Q: The target is a helix-turn-helix protein from Bacillota: MNKNYIQIIRELREDNDYTQQQIAEKLGTSQTMYARYERGASELPIRHLIALSKLYGVSTDYILGLSKSK

The starting antibody Fv, numbered sequentially along each chain, is: VH: EVQLVESGGGLVQPGGSLKLSCAASGFTISDHFIHWVRQASGKGLEWVGRIKIKADNSATAYAASMRGRLTISRDDSKNTAFLQMNSLKSDDTAMYYCVILEDFILDQWGQGTLVTVSS VL: DIVMTQSPLSLSVTPGEPASISCRSSQSFNPKRKNQFLEWYLQKPGQSPQPLIYLASFRASGVPDRFSGSGSGTDFTLKIIRVEAEDAGTYYCMQSEQISYTFGQGTRLEIK

Backbone model:
């Protein structure tokens, strides 16, 4: 992957003016677990990848670093 | 099949207390926030509150109008959430729904349990 | 709390005709966000509410494409291109940008 998806989801969150707590609230998970996704301590589930793609209006390939096109 | 079933509704006098249950089947609630929404007869929907998961110390949030009179709790070992209501008033008469959030929407709703507060 | 105001409160539509429901918020949603936490729910007579639209414009699972949502800032709209008999019920918008989450007062759609 050209960028770590961890960096990409953090950048998307910050660009959209969300805290980790706000995203966790919306995903139906804990802020603690979401923080683990963003530092690589836990792998992001596919259901959350799909949800973040919809939330940020970008493709899953963009989030995964497989495409530079959003 | 995913289901949420509310129970514990009934008739209670003003100033009384009632505890509602939200039992889940077909999935485990341990990974889900549980929300409560109510609806007075012939009226609109009103969000009541929610409880987070254990990793967030089961933290709660409540609508401002309900603060101080409600306690939302959960027992993940019983796959059940609870809404404890105290100091009930006649305008608390409503159908009470439990709901899980999924994909940014209140997705799975229970069938509701009716609470009637009447002298 | 953010107040959500729906209009009209009631509307009666001939099958096959369009319907449009407005939802206005007392506070503007954050313009830096690509999508905004505005939802629509349908409550059919005698049933629990069911999801329709999330993030202002995305259809929930199983929702027909005759339903569409739009809007941003303070003004949001639900449209039904061609109303069908099963669309009868009460439509609610809800903001989930901030706690407390708040619903609009509802719009009752009747089919002529």
């Amino acid at each position: 992957m050209n960028k770590n998806y961890i960096q990409i989801i953090r950048e998307l969150r910050e660009d959209n003016d969300y805290t980790q707590q706000q995203i966790a609230e919306k995903l139906g998970t804990s802020q603690t677990m979401y923080a683990r996704y963003e530092r690589g301590a836990s792998e992001l589930p596919i259901r959350h990848l799909i949800a973040l793609s919809k939330l940020y209006g970008v493709s899953t390939d963009y989030i995964l670093g497989l495409s530079k096109s959003k | 099949e995913v289901q949420l079933v509310e129970s514990g509704g009934g008739l209670v006098q003003p100033g009384g207390s009632l505890k509602l249950s939200c039992a889940a089947s077909g999935f485990t609630i341990s990974d889900h926030f549980i929300h409560w929404v109510r609806q007075a007869s012939g009226k609109g929907l009103e969000w009541v509150g929610r409880i987070k998961i254990k990793a967030d110390n089961s933290a709660t949030a409540y609508a401002a109008s309900m603060r101080g009179r409600l306690t939302i709790s959960r027992d993940d070992s019983k796959n059940t959430a609870f809404l404890q209501m105290n100091s009930l008033k006649s305008d608390d008469t409503a159908m009470y729904y439990c709901v899980i959030l999924e994909d940014f929407i209140l997705d799975q709703w229970g069938q509701g349990t009716l609470v009637t507060v009447s002298s | 709390d953010i107040v959500m105001t729906q209009s009209p409160l009631s509307l009666s539509v001939t099958p096959g005709e369009p319907a449009s429901i407005s939802c206005r918020s007392s506070q503007s949603f954050n313009p830096k966000r690509k999508n905004q936490f505005l939802e629509w729910y349908l409550q059919k007579p005698g049933q629990s509410p069911q999801p329709l639209i999330y993030l202002a414009s995305f259809r929930a699972s199983g929702v027909p494409d005759r339903f569409s949502g739009s809007g941003s800032g303070t003004d949001f709209t639900l449209k039904i291109i061609r109303v069908e008999a099963e669309d009868a019920g009460t439509y609610y918008c809800m903001q989930s940008e901030q706690i407390s989450y708040t619903f609009g007062q509802g719009t009752r759609l009747e089919i002529k």

A: All the structures and outcomes here are computed predictions, untested by experiment.

Q: The first variant pairs VH D103E in CDR-H3 with VL R33H in CDR-L1. D103 grazes target A51, while R33 lies against target N16 and Y18 and hydrogen-bonds to the N16 and D17 backbone. What happens?

A: It ranks higher and becomes the template, the design that later swaps build on. The longer E103 reaches target L27, and H33 stays against N16 and Y18 without those hydrogen bonds. The extra reach may help, but neither swap can be credited alone.

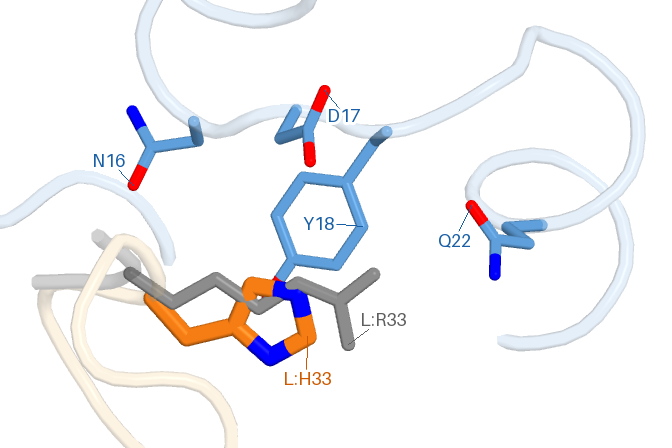
VL R33H near target N16, D17, Y18 and Q22, with the old side chain gray, the new one orange and target residues blue. These views use one predicted model apiece and draw its polar contacts as dashes; the discussion ignores those that don't recur across predictions.

Q: VL S96, in CDR-L3, hydrogen-bonds to target K26 through both backbone and side chain. What about S96N?

A: That is predicted to destabilize the complex greatly, so serine stays. Only the backbone bond survives, suggesting that the small hydroxyl meets the lysine in a way a longer amide cannot.

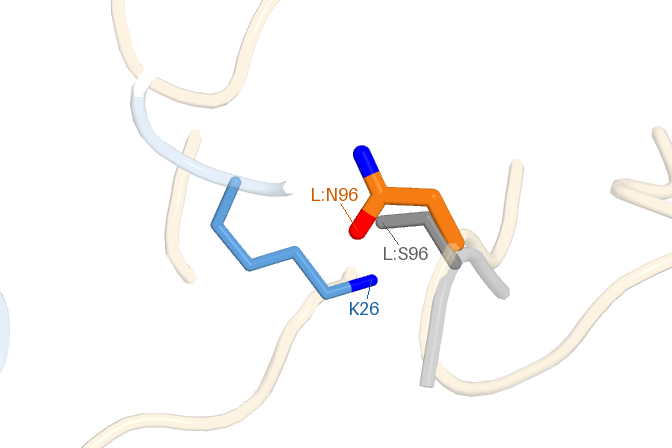
VL S96N beside target K26.

Q: VH D56 in CDR-H2 rests on target S30, and VL I99 in CDR-L3 brushes target E25. How do D56N and I99H fare together?

A: The variant ranks lower and is dropped. N56 still touches S30, and H99 gains a hydrogen bond to E25 while VL Y101 loses its own. That exchange may bring no net benefit, though either swap could cause the decline.

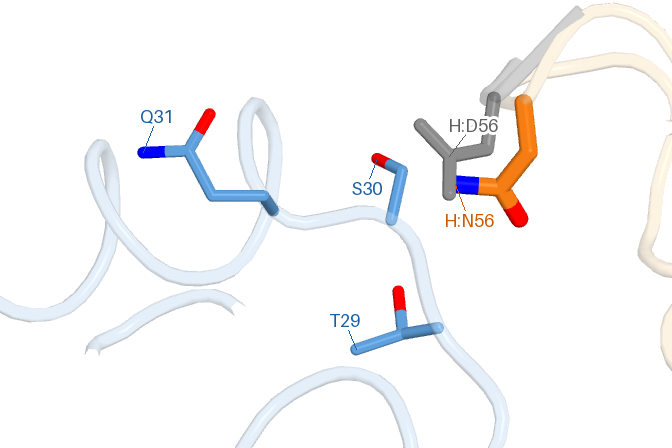
VH D56N with target T29, S30 and Q31.

Q: VL Y54, a framework residue, lies along target K54 and hydrogen-bonds to it. What does Y54H do?

A: It is predicted to be very harmful. Histidine scarcely reaches the lysine, and a new salt bridge from VH E103 to K54 does not compensate. Tyrosine probably suits the spot because its ring supports lysine's carbon chain while its hydroxyl bonds to it.

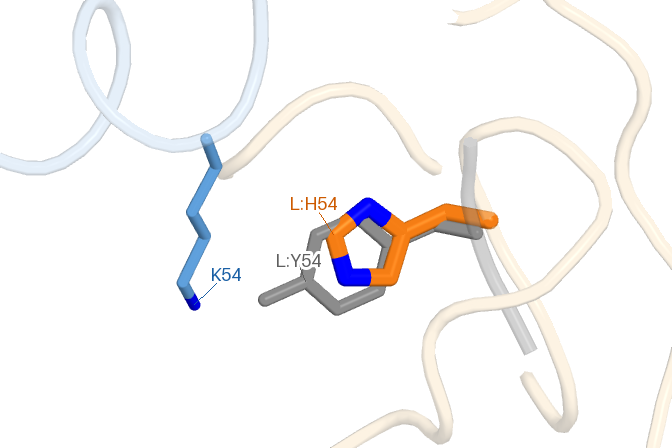
VL Y54H next to target K54.

Q: VH F33, in CDR-H1, covers target E25, G28 and T29. And F33W?

A: This variant ranks far lower. Tryptophan touches E25 and bonds to the T29 backbone, but VH R50 and K52 both lose their salt bridges to E25. The larger ring likely crowds that charged cluster.

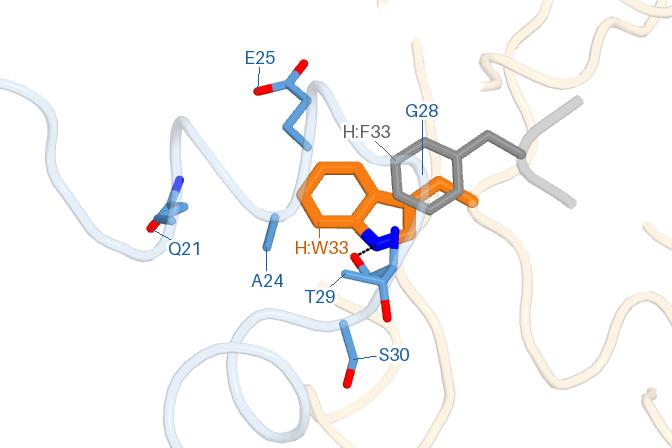
VH F33W with target Q21, A24, E25, G28, T29 and S30.

Q: VH I53, in CDR-H2, sits against target T29 and S30. What comes of I53L?

A: The swap is predicted to stabilize the complex and joins the template. Leucine touches the same residues, so the contacts do not explain the gain. Branching farther from the backbone may let it settle more comfortably on this target loop.

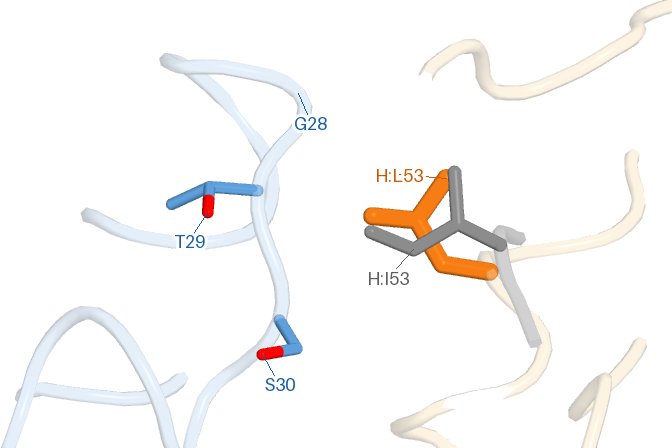
VH I53L with target G28, T29 and S30.

Q: In this template, VH D56 touches target S30 and hydrogen-bonds to the Q31 backbone. How does D56L do?

A: It ranks much lower, and aspartate stays. Leucine keeps the S30 contact but cannot make the hydrogen bond, and VH F33 and E103 lose contacts too. Given the earlier asparagine variant, the site may prefer a carboxylate, plausibly to accept a bond from the target backbone.

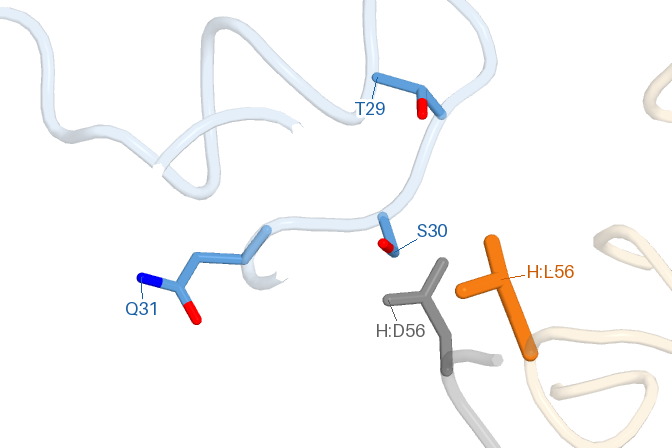
VH D56L near target T29, S30 and Q31.

Q: VH F104, in CDR-H3, nestles against target K26, L27 and A51, with a backbone bond to K26. What about F104W?

A: The prediction is that it is harmful. Tryptophan also reaches target L52 and L55 and bonds to the A51 backbone, but the K26 bond goes, and neighboring VH E103 loses target L27, H48 and A51. The extra bulk may shift the loop, so touching more need not mean fitting better.

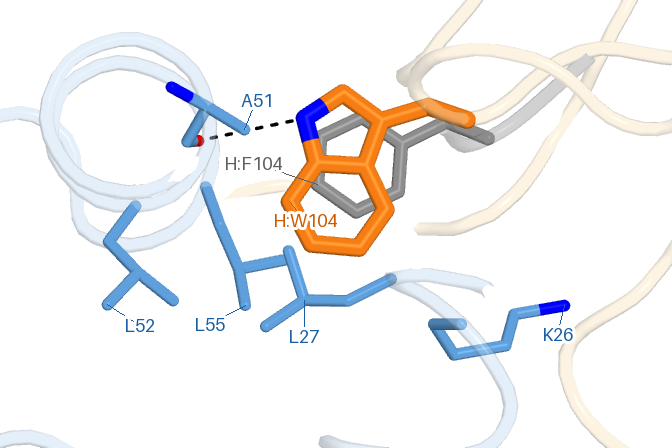
VH F104W among target K26, L27, A51, L52 and L55.

Q: VL L55, in CDR-L2, leans on target K54 and L55. What follows from L55M?

A: A large predicted destabilization of the complex. Methionine touches the same pair, while VH E103 trades its contacts for a salt bridge to target K54. The contacts give no clear cause, though a flexible, unbranched chain may fill this spot less well.

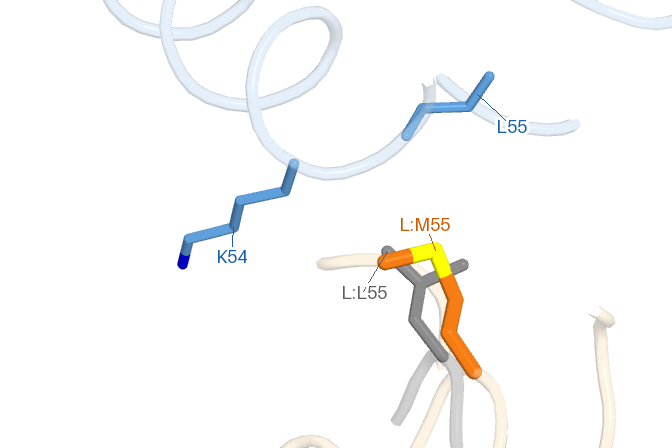
VL L55M against target K54 and L55.

Q: Take VL L55I at that same spot, together with VH L101I in CDR-H3, where leucine only skims target E25, K26 and G28. What then?

A: The pair is predicted to be harmless but no improvement, so the template is unchanged. VL I55 keeps both contacts, and VH I101 has no lasting contact with the target. A branched hydrophobic residue seems acceptable at VL 55, although the two effects could offset each other.

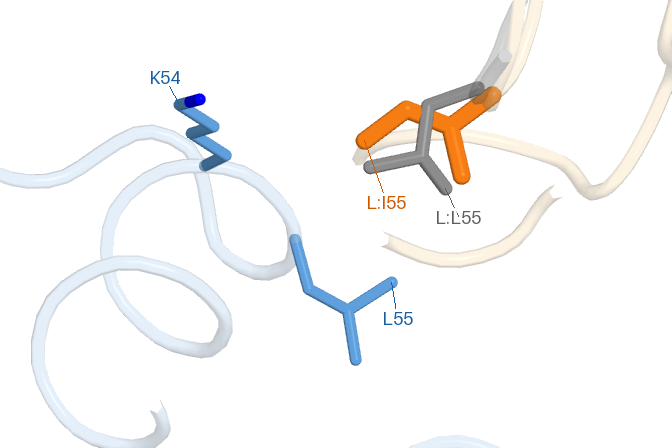
VL L55I against target K54 and L55.

Q: Back at VH F33, over target E25, G28 and T29, how does F33S fare?

A: It ranks lower. Serine makes no steady contact with the target. With tryptophan also unfavorable, the site appears to want a ring large enough to cover the surface beside G28 without disturbing E25's partners.

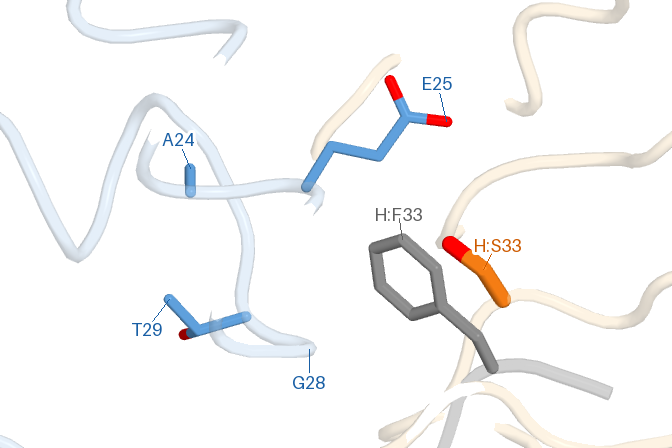
VH F33S with target A24, E25, G28 and T29.

Q: And VL L55N, replacing the leucine that meets target K54 and L55?

A: That ranks far lower, and the complex has no reliable predicted arrangement from which to read contacts. A polar amide is probably a poor partner for a leucine and the carbon chain of a lysine.

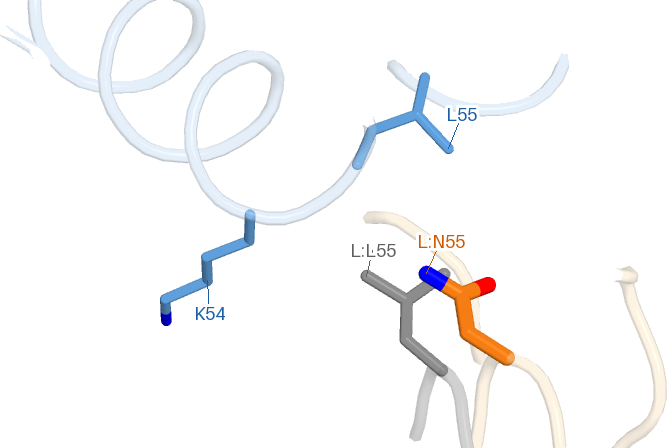
VL L55N with target K54 and L55.

Q: VH L101 is still only skimming target E25, K26 and G28. What does L101Q do?

A: It is predicted to be helpful and is carried forward. Glutamine hydrogen-bonds to the backbone of E25 and K26, while VH F104 loses its backbone bond to K26 and VL Y101 its bond to E25. Carbonyls at a helix end often lack partners, and an amide can likely satisfy them where leucine and isoleucine cannot.

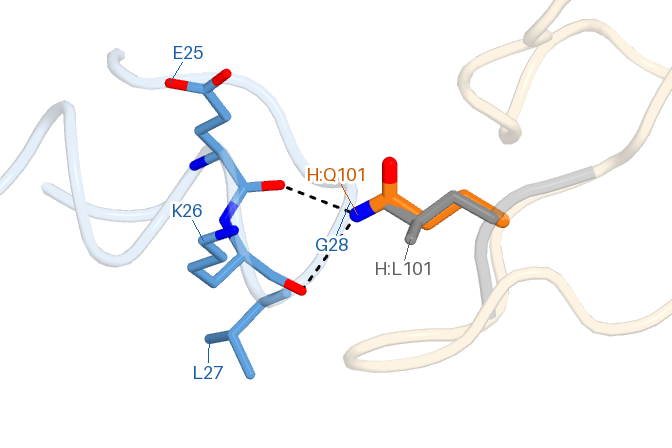
VH L101Q beside target E25, K26, L27 and G28.

Q: VL F58, in CDR-L2, rests against target K54. What about F58P?

A: The variant ranks lower, so phenylalanine stays. Proline has no stable contact with the target. Losing the ring against the lysine is the likely cost, and proline may also constrain the loop.

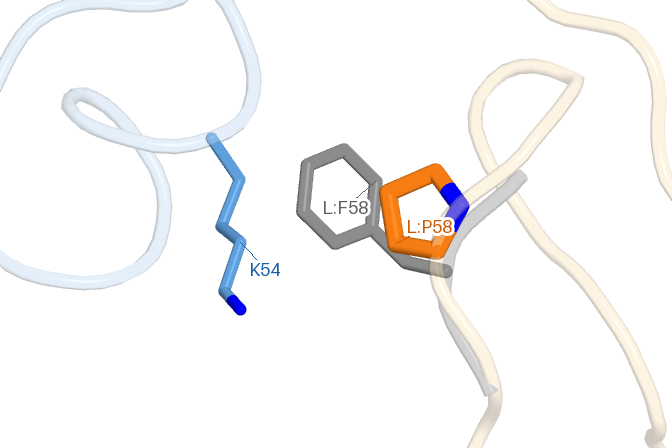
VL F58P near target K54.

Q: In CDR-H2, VH L53 lies on target T29 and S30, and VH A55 just brushes S30. How do L53D and A55Y do together?

A: They are predicted to destabilize the complex and are not kept. D53 only grazes target G28, T29 and S30, and Y55 barely reaches S30 and T32. Lost leucine packing is a plausible cause, but the swaps cannot be separated.

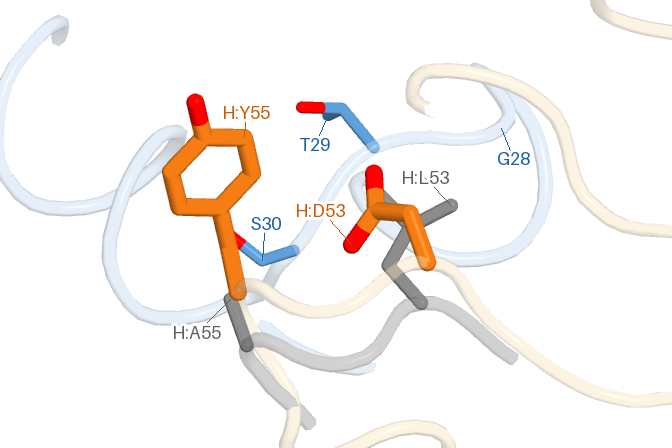
VH L53D and A55Y with target G28, T29 and S30.

Q: Which design is best overall?

A: The template carrying VH I53L, L101Q and D103E plus VL R33H. It ranks far higher than the start, with a confidently predicted interface: VH: EVQLVESGGGLVQPGGSLKLSCAASGFTISDHFIHWVRQASGKGLEWVGRIKLKADNSATAYAASMRGRLTISRDDSKNTAFLQMNSLKSDDTAMYYCVIQEEFILDQWGQGTLVTVSS VL: DIVMTQSPLSLSVTPGEPASISCRSSQSFNPKHKNQFLEWYLQKPGQSPQPLIYLASFRASGVPDRFSGSGSGTDFTLKIIRVEAEDAGTYYCMQSEQISYTFGQGTRLEIK

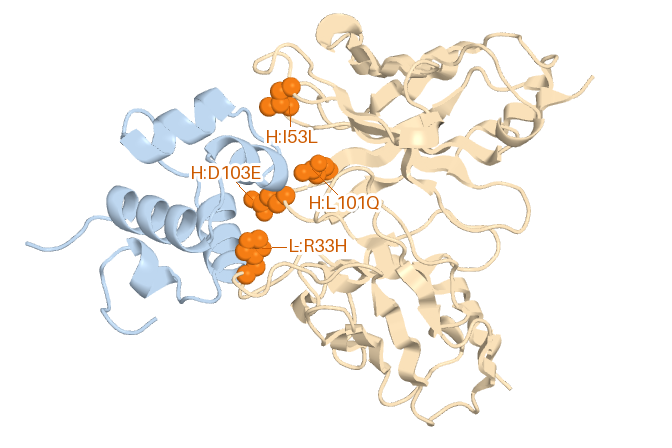
The whole final complex, with the target pale blue, the binder pale orange and side chains that differ from the start as orange spheres.

Q: What does this target want from a binder?

A: The predictions favor close fits around target E25 to Q31. That means phenylalanine at VH 33, with VH R50 and K52 beside E25, glutamine at VH 101 for the exposed backbone, and serine at VL 96 for K26. Along the target loop they favor leucine at VH 53 and aspartate at VH 56.

On the target helix bearing A51, K54 and L55, they favor phenylalanine at VH 104, the rings of VL Y54 and F58, and a branched hydrophobic residue at VL 55. VH E103 near target H48 and VL H33 near target N16 and Y18 are supported only as a pair.

They disfavor tryptophan at either VH phenylalanine, shrinking the contacting rings, lengthening VL S96, leucine at VH 56, and methionine or asparagine at VL 55.